Editing a minibinder against a Rhizobium album HEAT repeat protein

The target is a HEAT repeat domain-containing protein from Rhizobium album.

Target sequence, possibly a single domain: MMNDESQNIADLREALEFSRYVGICNAIEALRTTMPPELAKEVLDRAADTFDQWDRSQILLALARHLPDALFTEALELAARQNDPDIGNRDHVLVALASRFSDGYLPLILDVARRTEGPDERVVALTRLLPLMPSILPEAVATANLPAVHAATRAWAFGKFVLQDASLAAEALAAIAANPVETERASMLTAVLGSLDDQHIPAVSAILATVPTATFREPLLKALKARFPDVIWFP

Starting binder: MGRFKELAYRRAKSPLEPLRLFLHYEAFLDMVRVIVDSLSDDELFELTPEVAESARENFPEFSPEDEDLLEYFRDALEAVMRIKR

Predicted starting complex, target first:
């Protein structure tokens, strides 16, 4: 008689034959223990046969915590695929692999991020790896400053950079100010307030002046008053 | 998170559209986190309708008929409220 974990494994094997990515991912998530390496290989083979980059990425994300070292190279090769024009969740798969495997594997994962063909996408991939690889900050900054990177993506990236290195605060505020999307100016400024000090208040005020829409402005004002309670902020 | 990203991915007209929506959404959640961490439980409770309105305004690209996006906003707000102490 099968026990509950044996049934979970049997359900995953069935999903691999008959289900799309959602069924496969749900069956993986139902496992209580790390799957046998042979089964992990079967899941990788299914991901390799999945052309849609989103679907492939979802399978890889669900599989990541189950991967033995022996399957790292194959998993990374699958994560490295870039379907034109498809972005998918490729950057998140790289982070999941970086979190699953030891630091010795990080340079190989970083190389895949570096090979991201679109400049916006490359900035994002590098930036997501930054907490695990702080030393790449200069490279991430240089990539975010490439002329082909859209202003909104640059603003997002600098908002993350300043969390790693507060000396970038002035540059982050300049990038946020240049973001053409009003709601993002509000939200990205709010997210970095903890990295700022009094010298940055004039730049913060300048950005606030560009957020006139009340439903975006009022949450920003609440955050500003909480962070800098002695400053008079004009509604 | 997965439902919003999948919807954005499937509806994109270009490779950059899903990325832009992902980053837009992440910036909104970052803002909500800062606000939640800054306010007391009583203040958070009183803020819930205002936060819901702000959430709807942050995604002007979607129509009122986008039930998956609206459900996603509800889930995000519920998660924020569960974080309170």
């Amino acid at each position: 008689m099968m026990n509950d974990e044996s049934q979970n494994i049997a359900d995953l094997r069935e999903a691999l034959e008959f289900s799309r990515y959602v069924g496969i991912c749900n069956a993986i998530e139902a496992l209580r223990t790390t799957m046998p390496p042979e089964l992990a290989k079967e899941v990788l083979d299914r991901a390799a046969d999945t052309f849609d980059q989103w679907d492939r990425s979802q399978i890889l994300l669900a599989l990541a915590r189950h991967l033995p070292d022996a399957l790292f190279t194959e998993a990374l090769e699958l994560a490295a695929r870039q379907n034109d024009p498809d972005i998918g969740n490729r950057d998140h798969v790289l982070v999941a692999l970086a979190s699953r495997f030891s630091d010795g594997y990080l340079p190989l994962i970083l190389d895949v991020a570096r090979r991201t063909e679109g400049p916006d996408e490359r900035v994002v991939a590098l930036t997501r790896l930054l907490p695990l690889m702080p030393s790449i900050l200069p490279e991430a900054v240089a990539t975010a400053n490439l002329p082909a990177v859209h202003a909104a993506t640059r603003a997002w990236a600098f908002g993350k950079f300043v969390l790693q290195d507060a000396s970038l605060a002035a540059e982050a505020l300049a990038a946020i100010a240049a973001n053409p999307v009003e709601t993002e100016r509000a939200s990205m400024l709010t997210a970095v307030l903890g990295s700022l000090d009094d010298q940055h208040i004039p730049a913060v005020s300048a950005i606030l002046a560009t957020v006139p829409t009340a439903t975006f402005r009022e949450p920003l004002l609440k955050a500003l008053k909480a962070r800098f309670p002695d400053v008079i902020w004009f509604p | 998170m997965g439902r919003f990203k999948e919807l954005a991915y499937r509806r994109a007209k270009s490779p950059l559209e899903p990325l832009r929506l992902f980053l837009h959404y992440e910036a909104f959640l970052d803002m909500v986190r800062v606000i939640v961490d800054s306010l007391s439980d009583d203040e958070l409770f009183e803020l819930t309708p205002e936060v819901a309105e702000s959430a709807r305004e942050n995604f002007p690209e979607f129509s009122p008929e986008d039930e998956d996006l609206l459900e996603y906003f509800r889930d995000a707000l519920e998660a924020v409220m569960r974080i309170k102490r």

Every structure and outcome here is computed by a prediction model, and no binding has been measured.

1. Q: What does P18Y+F22R+D37P do in the binder's helix 2? A: It brings a predicted gain and becomes the best design so far. P18 has no lasting contact, while tyrosine reaches the target's G88 and hydrogen-bonds to its N89. F22 only grazes the target, whereas arginine forms a salt bridge with target D91 and hydrogen bonds to H92 and the G88 backbone, despite the like charge of R128 nearby. Position 37 makes no steady contact either way. Polar side chains plausibly suit this patch, though no edit is tested alone.

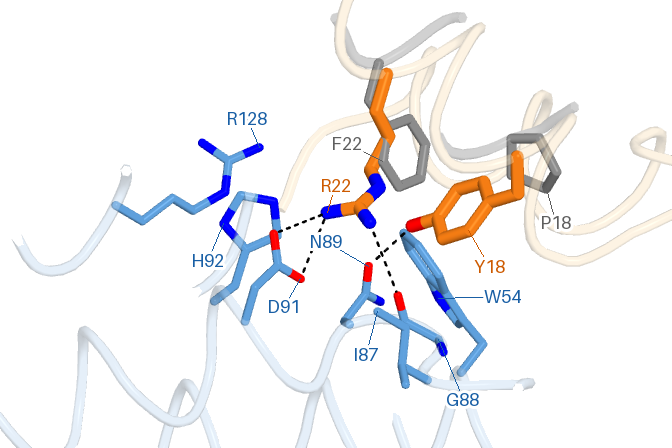
F22R and P18Y near target G88, N89, D91 and H92, with old side chains gray, new ones orange and target residues blue. Throughout, dashed lines are the polar contacts of just the one model drawn; the description keeps to bonds found in a majority of the models.

2. Q: How does Y9T+H24Q compare? A: It scores below the best design so far. In helix 1, Y9 lies against target Q53 and W54, and the shorter threonine loses that contact. In helix 2, glutamine keeps the histidine's hydrogen bond to target E184. The binder also shifts, and the missing aromatic ring is the likelier cause of the loss.

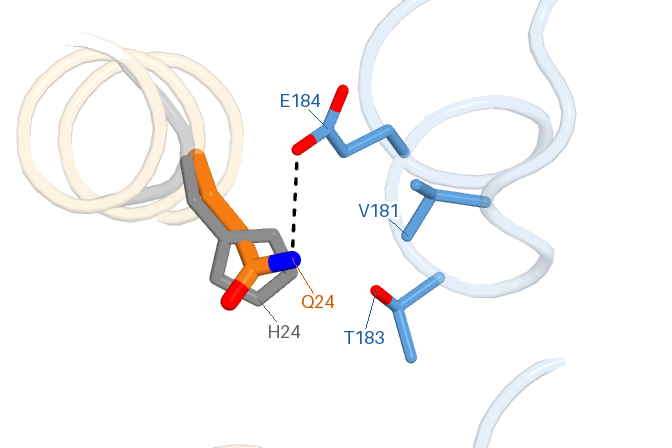
H24Q beside target V181, T183 and E184.

3. Q: What about Y9H+R20E? A: The result is a predicted loss. H9 still touches target W54, trading Q53 for I87 as the binder shifts. In helix 2, R20 rests on target A152 and pairs with E184, while glutamate only brushes H150 and E184. Putting an acid beside an acid probably hurts, although position 9 may contribute.

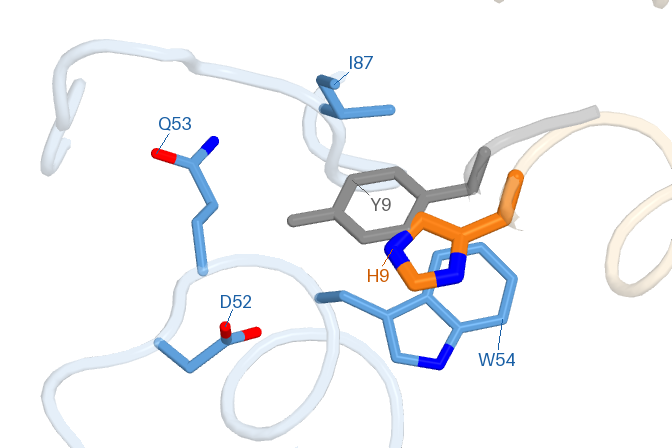
Y9H with target Q53, W54 and I87.

4. Q: Where does R20W+E46R+L47F land? A: It scores about level, so it is not kept. W20 gives up the salt bridge to target E184 but packs against H150 and hydrogen-bonds to T153, which may compensate. In helix 3, neither residue at 46 holds a contact, and F47 meets target P219 just as leucine does.

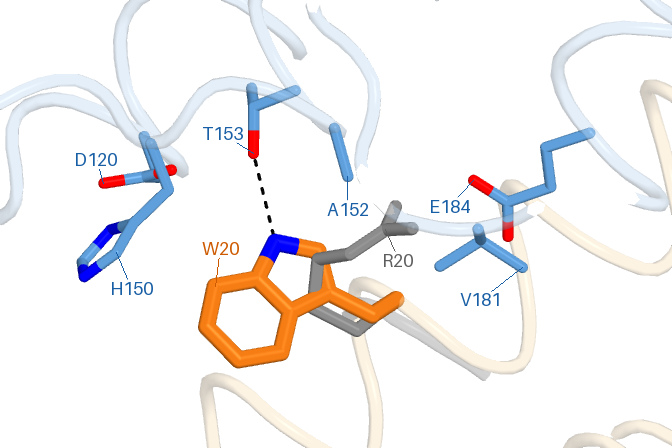
R20W among target H150, A152, T153 and E184.

5. Q: What follows from H24N+E26R in helix 2? A: A large predicted loss, with no reliable placement of the binder. Before the edits, H24 hydrogen-bonds to target E184, and E26 forms a salt bridge with target R128. Arginine at 26 would set two positive charges together, a plausible cause that this pair of edits cannot confirm.

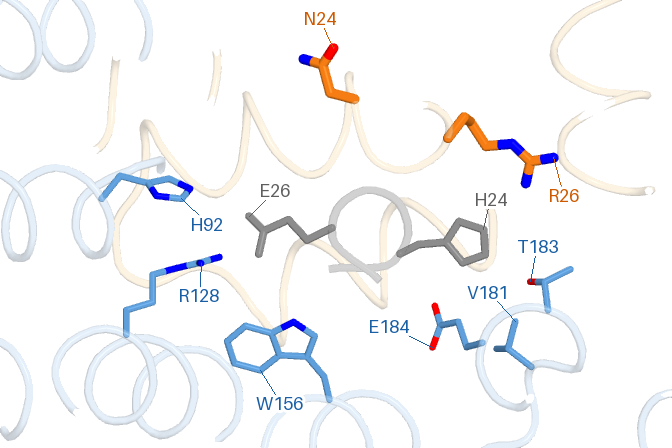
H24N and E26R, overlaid on the earlier pose, near target R128 and E184.

6. Q: How does A27V+P49R fare? A: It scores above the best design so far and replaces it. In helix 2, A27 touches target M188, and the larger valine also reaches E184 and S187. Nearby, binder H24 gains a hydrogen bond to target T183. Position 49 has no steady contact, but removing a proline could stabilize helix 3, so either edit may be responsible.

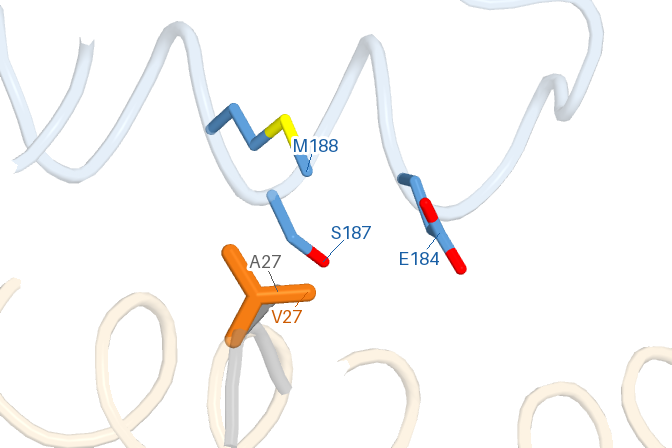
A27V against target E184, S187 and M188.

7. Q: What happens with Y18H+E50L? A: The prediction hardly moves, and neither edit is kept. H18 stays against target G88 and hydrogen-bonds to D86 instead of N89, suggesting that another polar ring can serve here. In helix 3, leucine covers target T215 and F216 as glutamate does, so that contact may not need a charge.

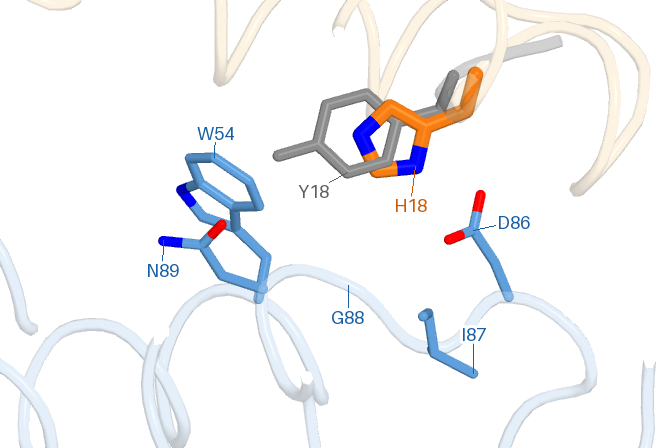
Y18H beside target D86, G88 and N89.

8. Q: And L19W+M31P+E43H? A: This variant scores far below the best design so far, and the model cannot place it with confidence. In helix 2, L19 fits against target D120, E121 and V124, and M31 against S187, T190 and F216. In helix 3, E43 pairs with target K222. Tryptophan could crowd its site, proline could kink the helix, and histidine gives up the negative charge. Any of these might account for the result.

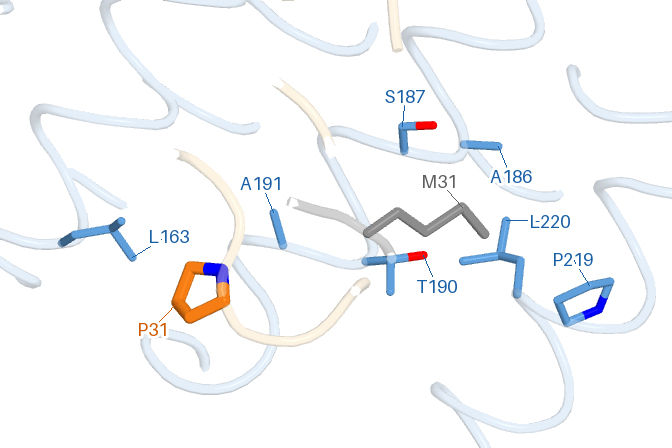
M31P, overlaid on the earlier pose, near target S187, T190 and P219.

9. Q: What is the effect of D30I+N58F? A: The predicted loss is large. In helix 2, D30 forms a salt bridge with target K160, which isoleucine exchanges for contact with A191. In helix 3, N58 touches target V181, while phenylalanine finds no lasting partner, and binder S54 loses its hydrogen bond to target T183. Both sites seem to suit polar residues, though their effects cannot be separated.

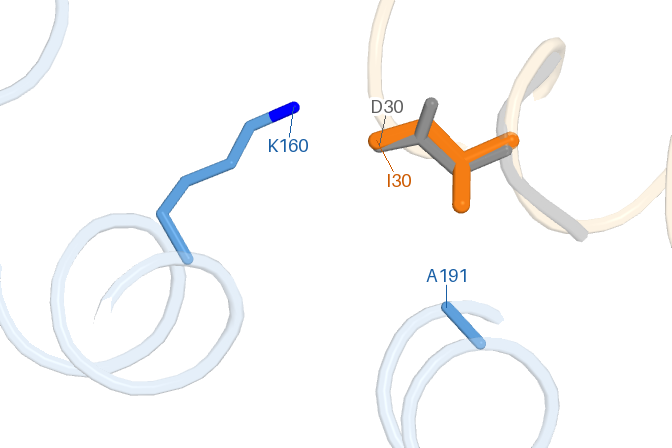
D30I with target K160 and A191.

10. Q: How does Y18L+R22F score? A: Far below the best design so far, with no dependable pose. Neither new side chain can replace the hydrogen bond from Y18 to target N89, or the bonds from R22 to target D91 and H92. This supports the idea that these helix 2 positions need polar groups. Still, the starting design docks with F22, so phenylalanine alone is an incomplete explanation.

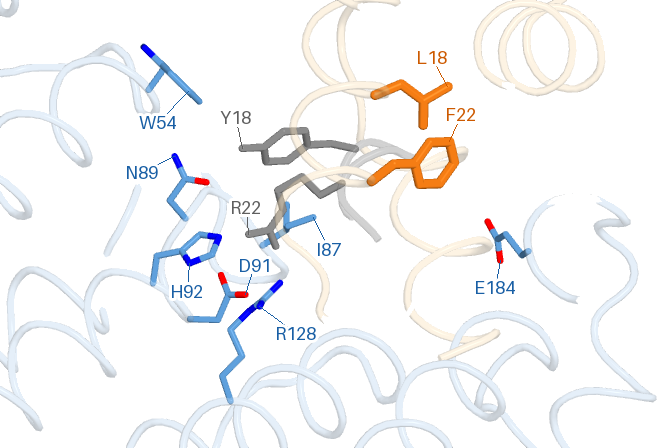
R22F and Y18L, overlaid on the earlier pose, near target N89, D91 and H92.

11. Q: What comes of H24N+V27A? A: A predicted gain, making this the best design so far. H24 hydrogen-bonds to target T183, while asparagine bonds to E184. The restored A27 keeps only the contact with target M188, and binder L23 now meets target V124. Valine at 27 is evidently dispensable. Since N24 is tolerated here, E26R becomes the stronger suspect in trial 5.

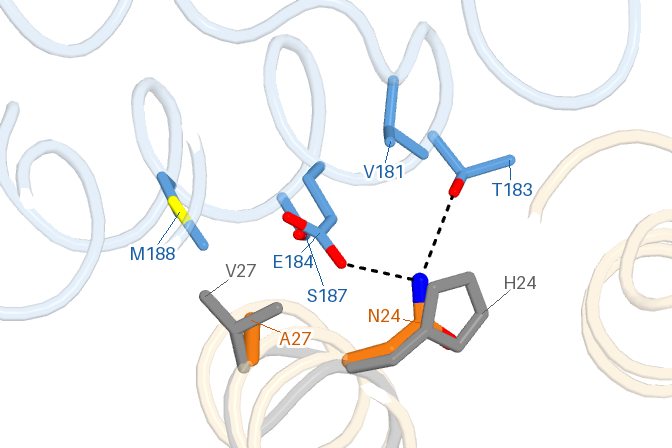
H24N and V27A beside target T183, E184 and M188.

12. Q: What does P64F+E65S do in a binder loop? A: It scores above the best design so far and is carried forward. Neither position holds a target contact before or after. Elsewhere, binder L16 trades contact with target H150 for a backbone hydrogen bond to E121, and binder R22 settles against target H92. The contacts offer no direct explanation for the gain.

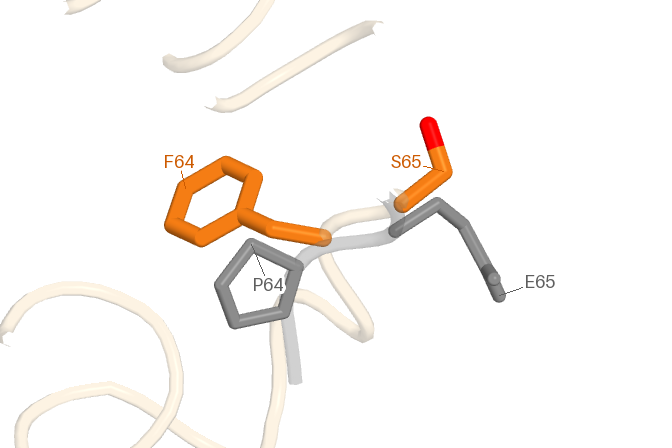
P64F and E65S, with no target residue near enough to draw.

13. Q: Where does E6I+L16K+A27K fall? A: It gives a large predicted loss, and the binder's placement becomes uncertain. In helix 1, E6 hydrogen-bonds to target Y21 and W54, which isoleucine's side chain cannot do. In helix 2, L16 lies against target D120 and A27 against M188. Lysines would bring charge into those packed sites, perhaps at a cost, but no edit is isolated.

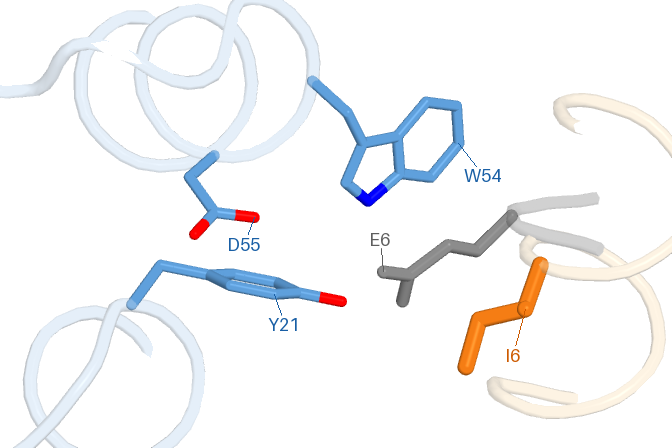
E6I, overlaid on the earlier pose, with target Y21, W54 and D55.

14. Q: How about Y9Q+A27W+V34S? A: It scores below the best design so far. Q9 keeps the contact with target W54 and adds a hydrogen bond to the I87 backbone. W27 extends beyond target M188 to W156, G159, S187 and A191. Later in helix 2, V34 rests on target T190, which serine only skims. The wider contact at 27 brings no net gain, possibly because of crowding or the changes at 9 and 34.

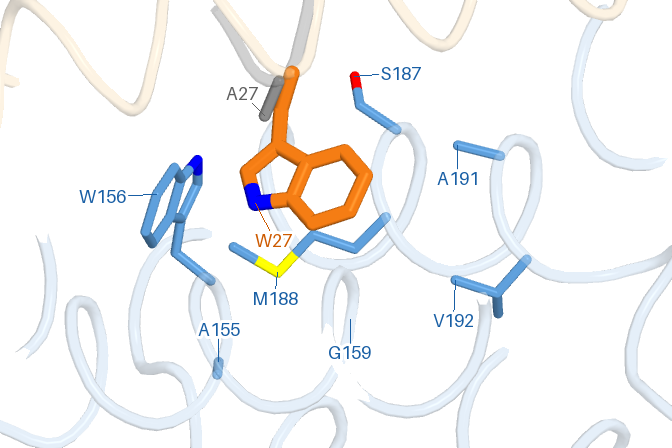
A27W among target W156, G159, S187, M188 and A191.

15. Q: What does E6V+E46A change? A: The prediction is essentially unchanged, and the edits are dropped. V6 keeps packing against target W54. It loses glutamate's hydrogen bonds to Y21 and W54 but also removes a negative charge near target D55, and these effects may cancel. Position 46 only grazes target T215 either way. With valine tolerated, the lysines look more suspect in trial 13.

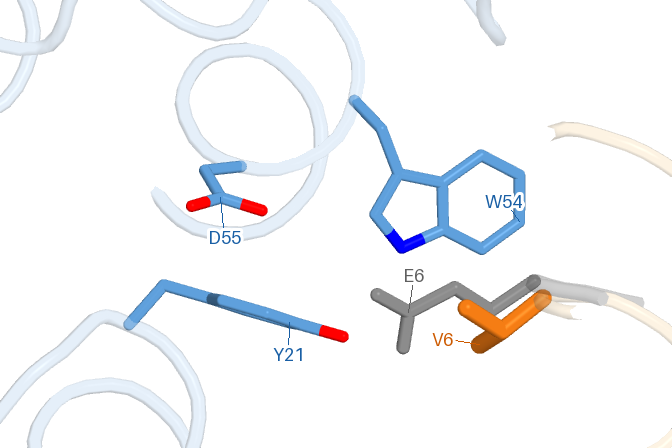
E6V beside target Y21, W54 and D55.

16. Q: How does E26D+A27V turn out? A: It scores neither clearly above nor below, and is not kept. Aspartate preserves the salt bridge with target R128, suggesting that charge matters more than length at 26. Valine adds target S187 to the M188 contact, with no overall benefit this time.

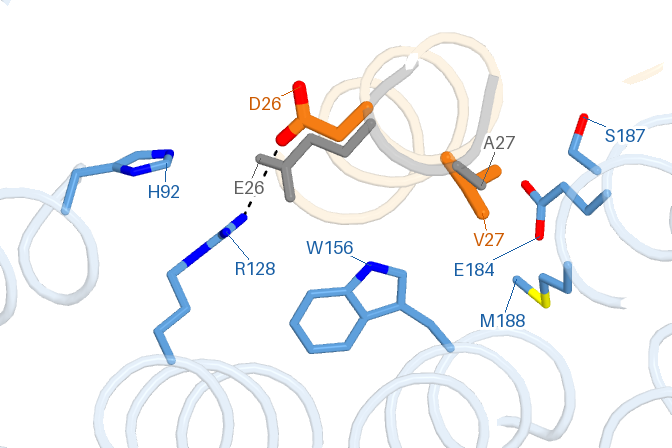
A27V and E26D near target R128, S187 and M188.

17. Q: What results from G2M+F28D? A: A large predicted loss, with no trustworthy pose. G2, in the binder's opening loop, has no steady contact, and F28 in helix 2 only brushes target S187, so lost contacts explain little. Phenylalanine may support the binder's own core, where aspartate would be costly, but that is an inference.

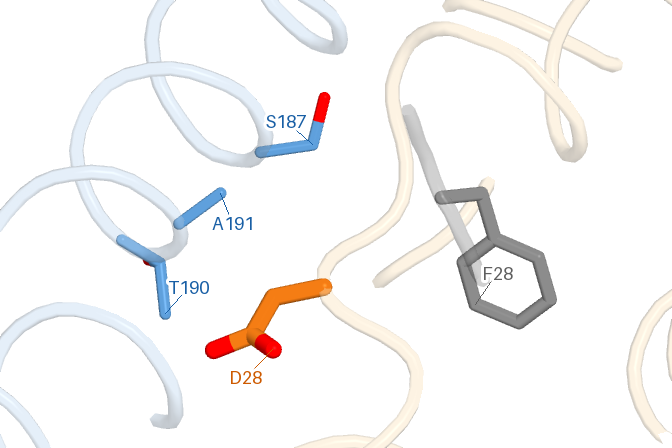
F28D, overlaid on the earlier pose, near target S187, T190 and A191.

The best design overall comes from trial 12 and carries P18Y+F22R+H24N+D37P+P49R+P64F+E65S. It scores far above the start, and its predicted interface is confident.

Final binder: MGRFKELAYRRAKSPLEYLRLRLNYEAFLDMVRVIVPSLSDDELFELTREVAESARENFPEFSFSDEDLLEYFRDALEAVMRIKR

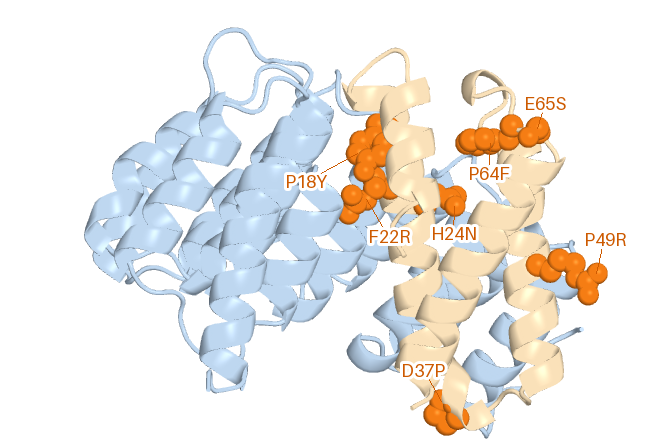
The final complex, with the target pale blue, the binder pale orange and side chains that differ from the start as orange spheres.

So what does this target want? The predictions favor an interface carried by the binder's helix 2, though every trial combines edits, so single-position preferences are inferred. They favor a polar ring at 18 and arginine at 22, facing the target's G88 to H92 stretch, and a hydrogen-bonding residue such as N24 by target E184. Acids belong at 26 and 30, opposite target R128 and K160. R20 pairs with target E184, though tryptophan appears tolerated. Between these polar sites, binder L16, L19, L23, M31 and V34 supply nonpolar packing, and alanine suffices at 27.

On the flanks, the favored design sets Y9 against target W54 and pairs R10 with target D52 and D55. Its helix 3 covers target F216 with L47, E50 and V51, while E43 meets target K222 and N58 meets target T183.

The predictions argue against reversing charges at salt bridges, making 18 and 22 or 30 and 58 nonpolar together, and replacing Y9. Proline at 31, tryptophan at 19, lysine at 16 or 27, and aspartate at 28 also call for caution, since each appears only in a variant with a large predicted loss.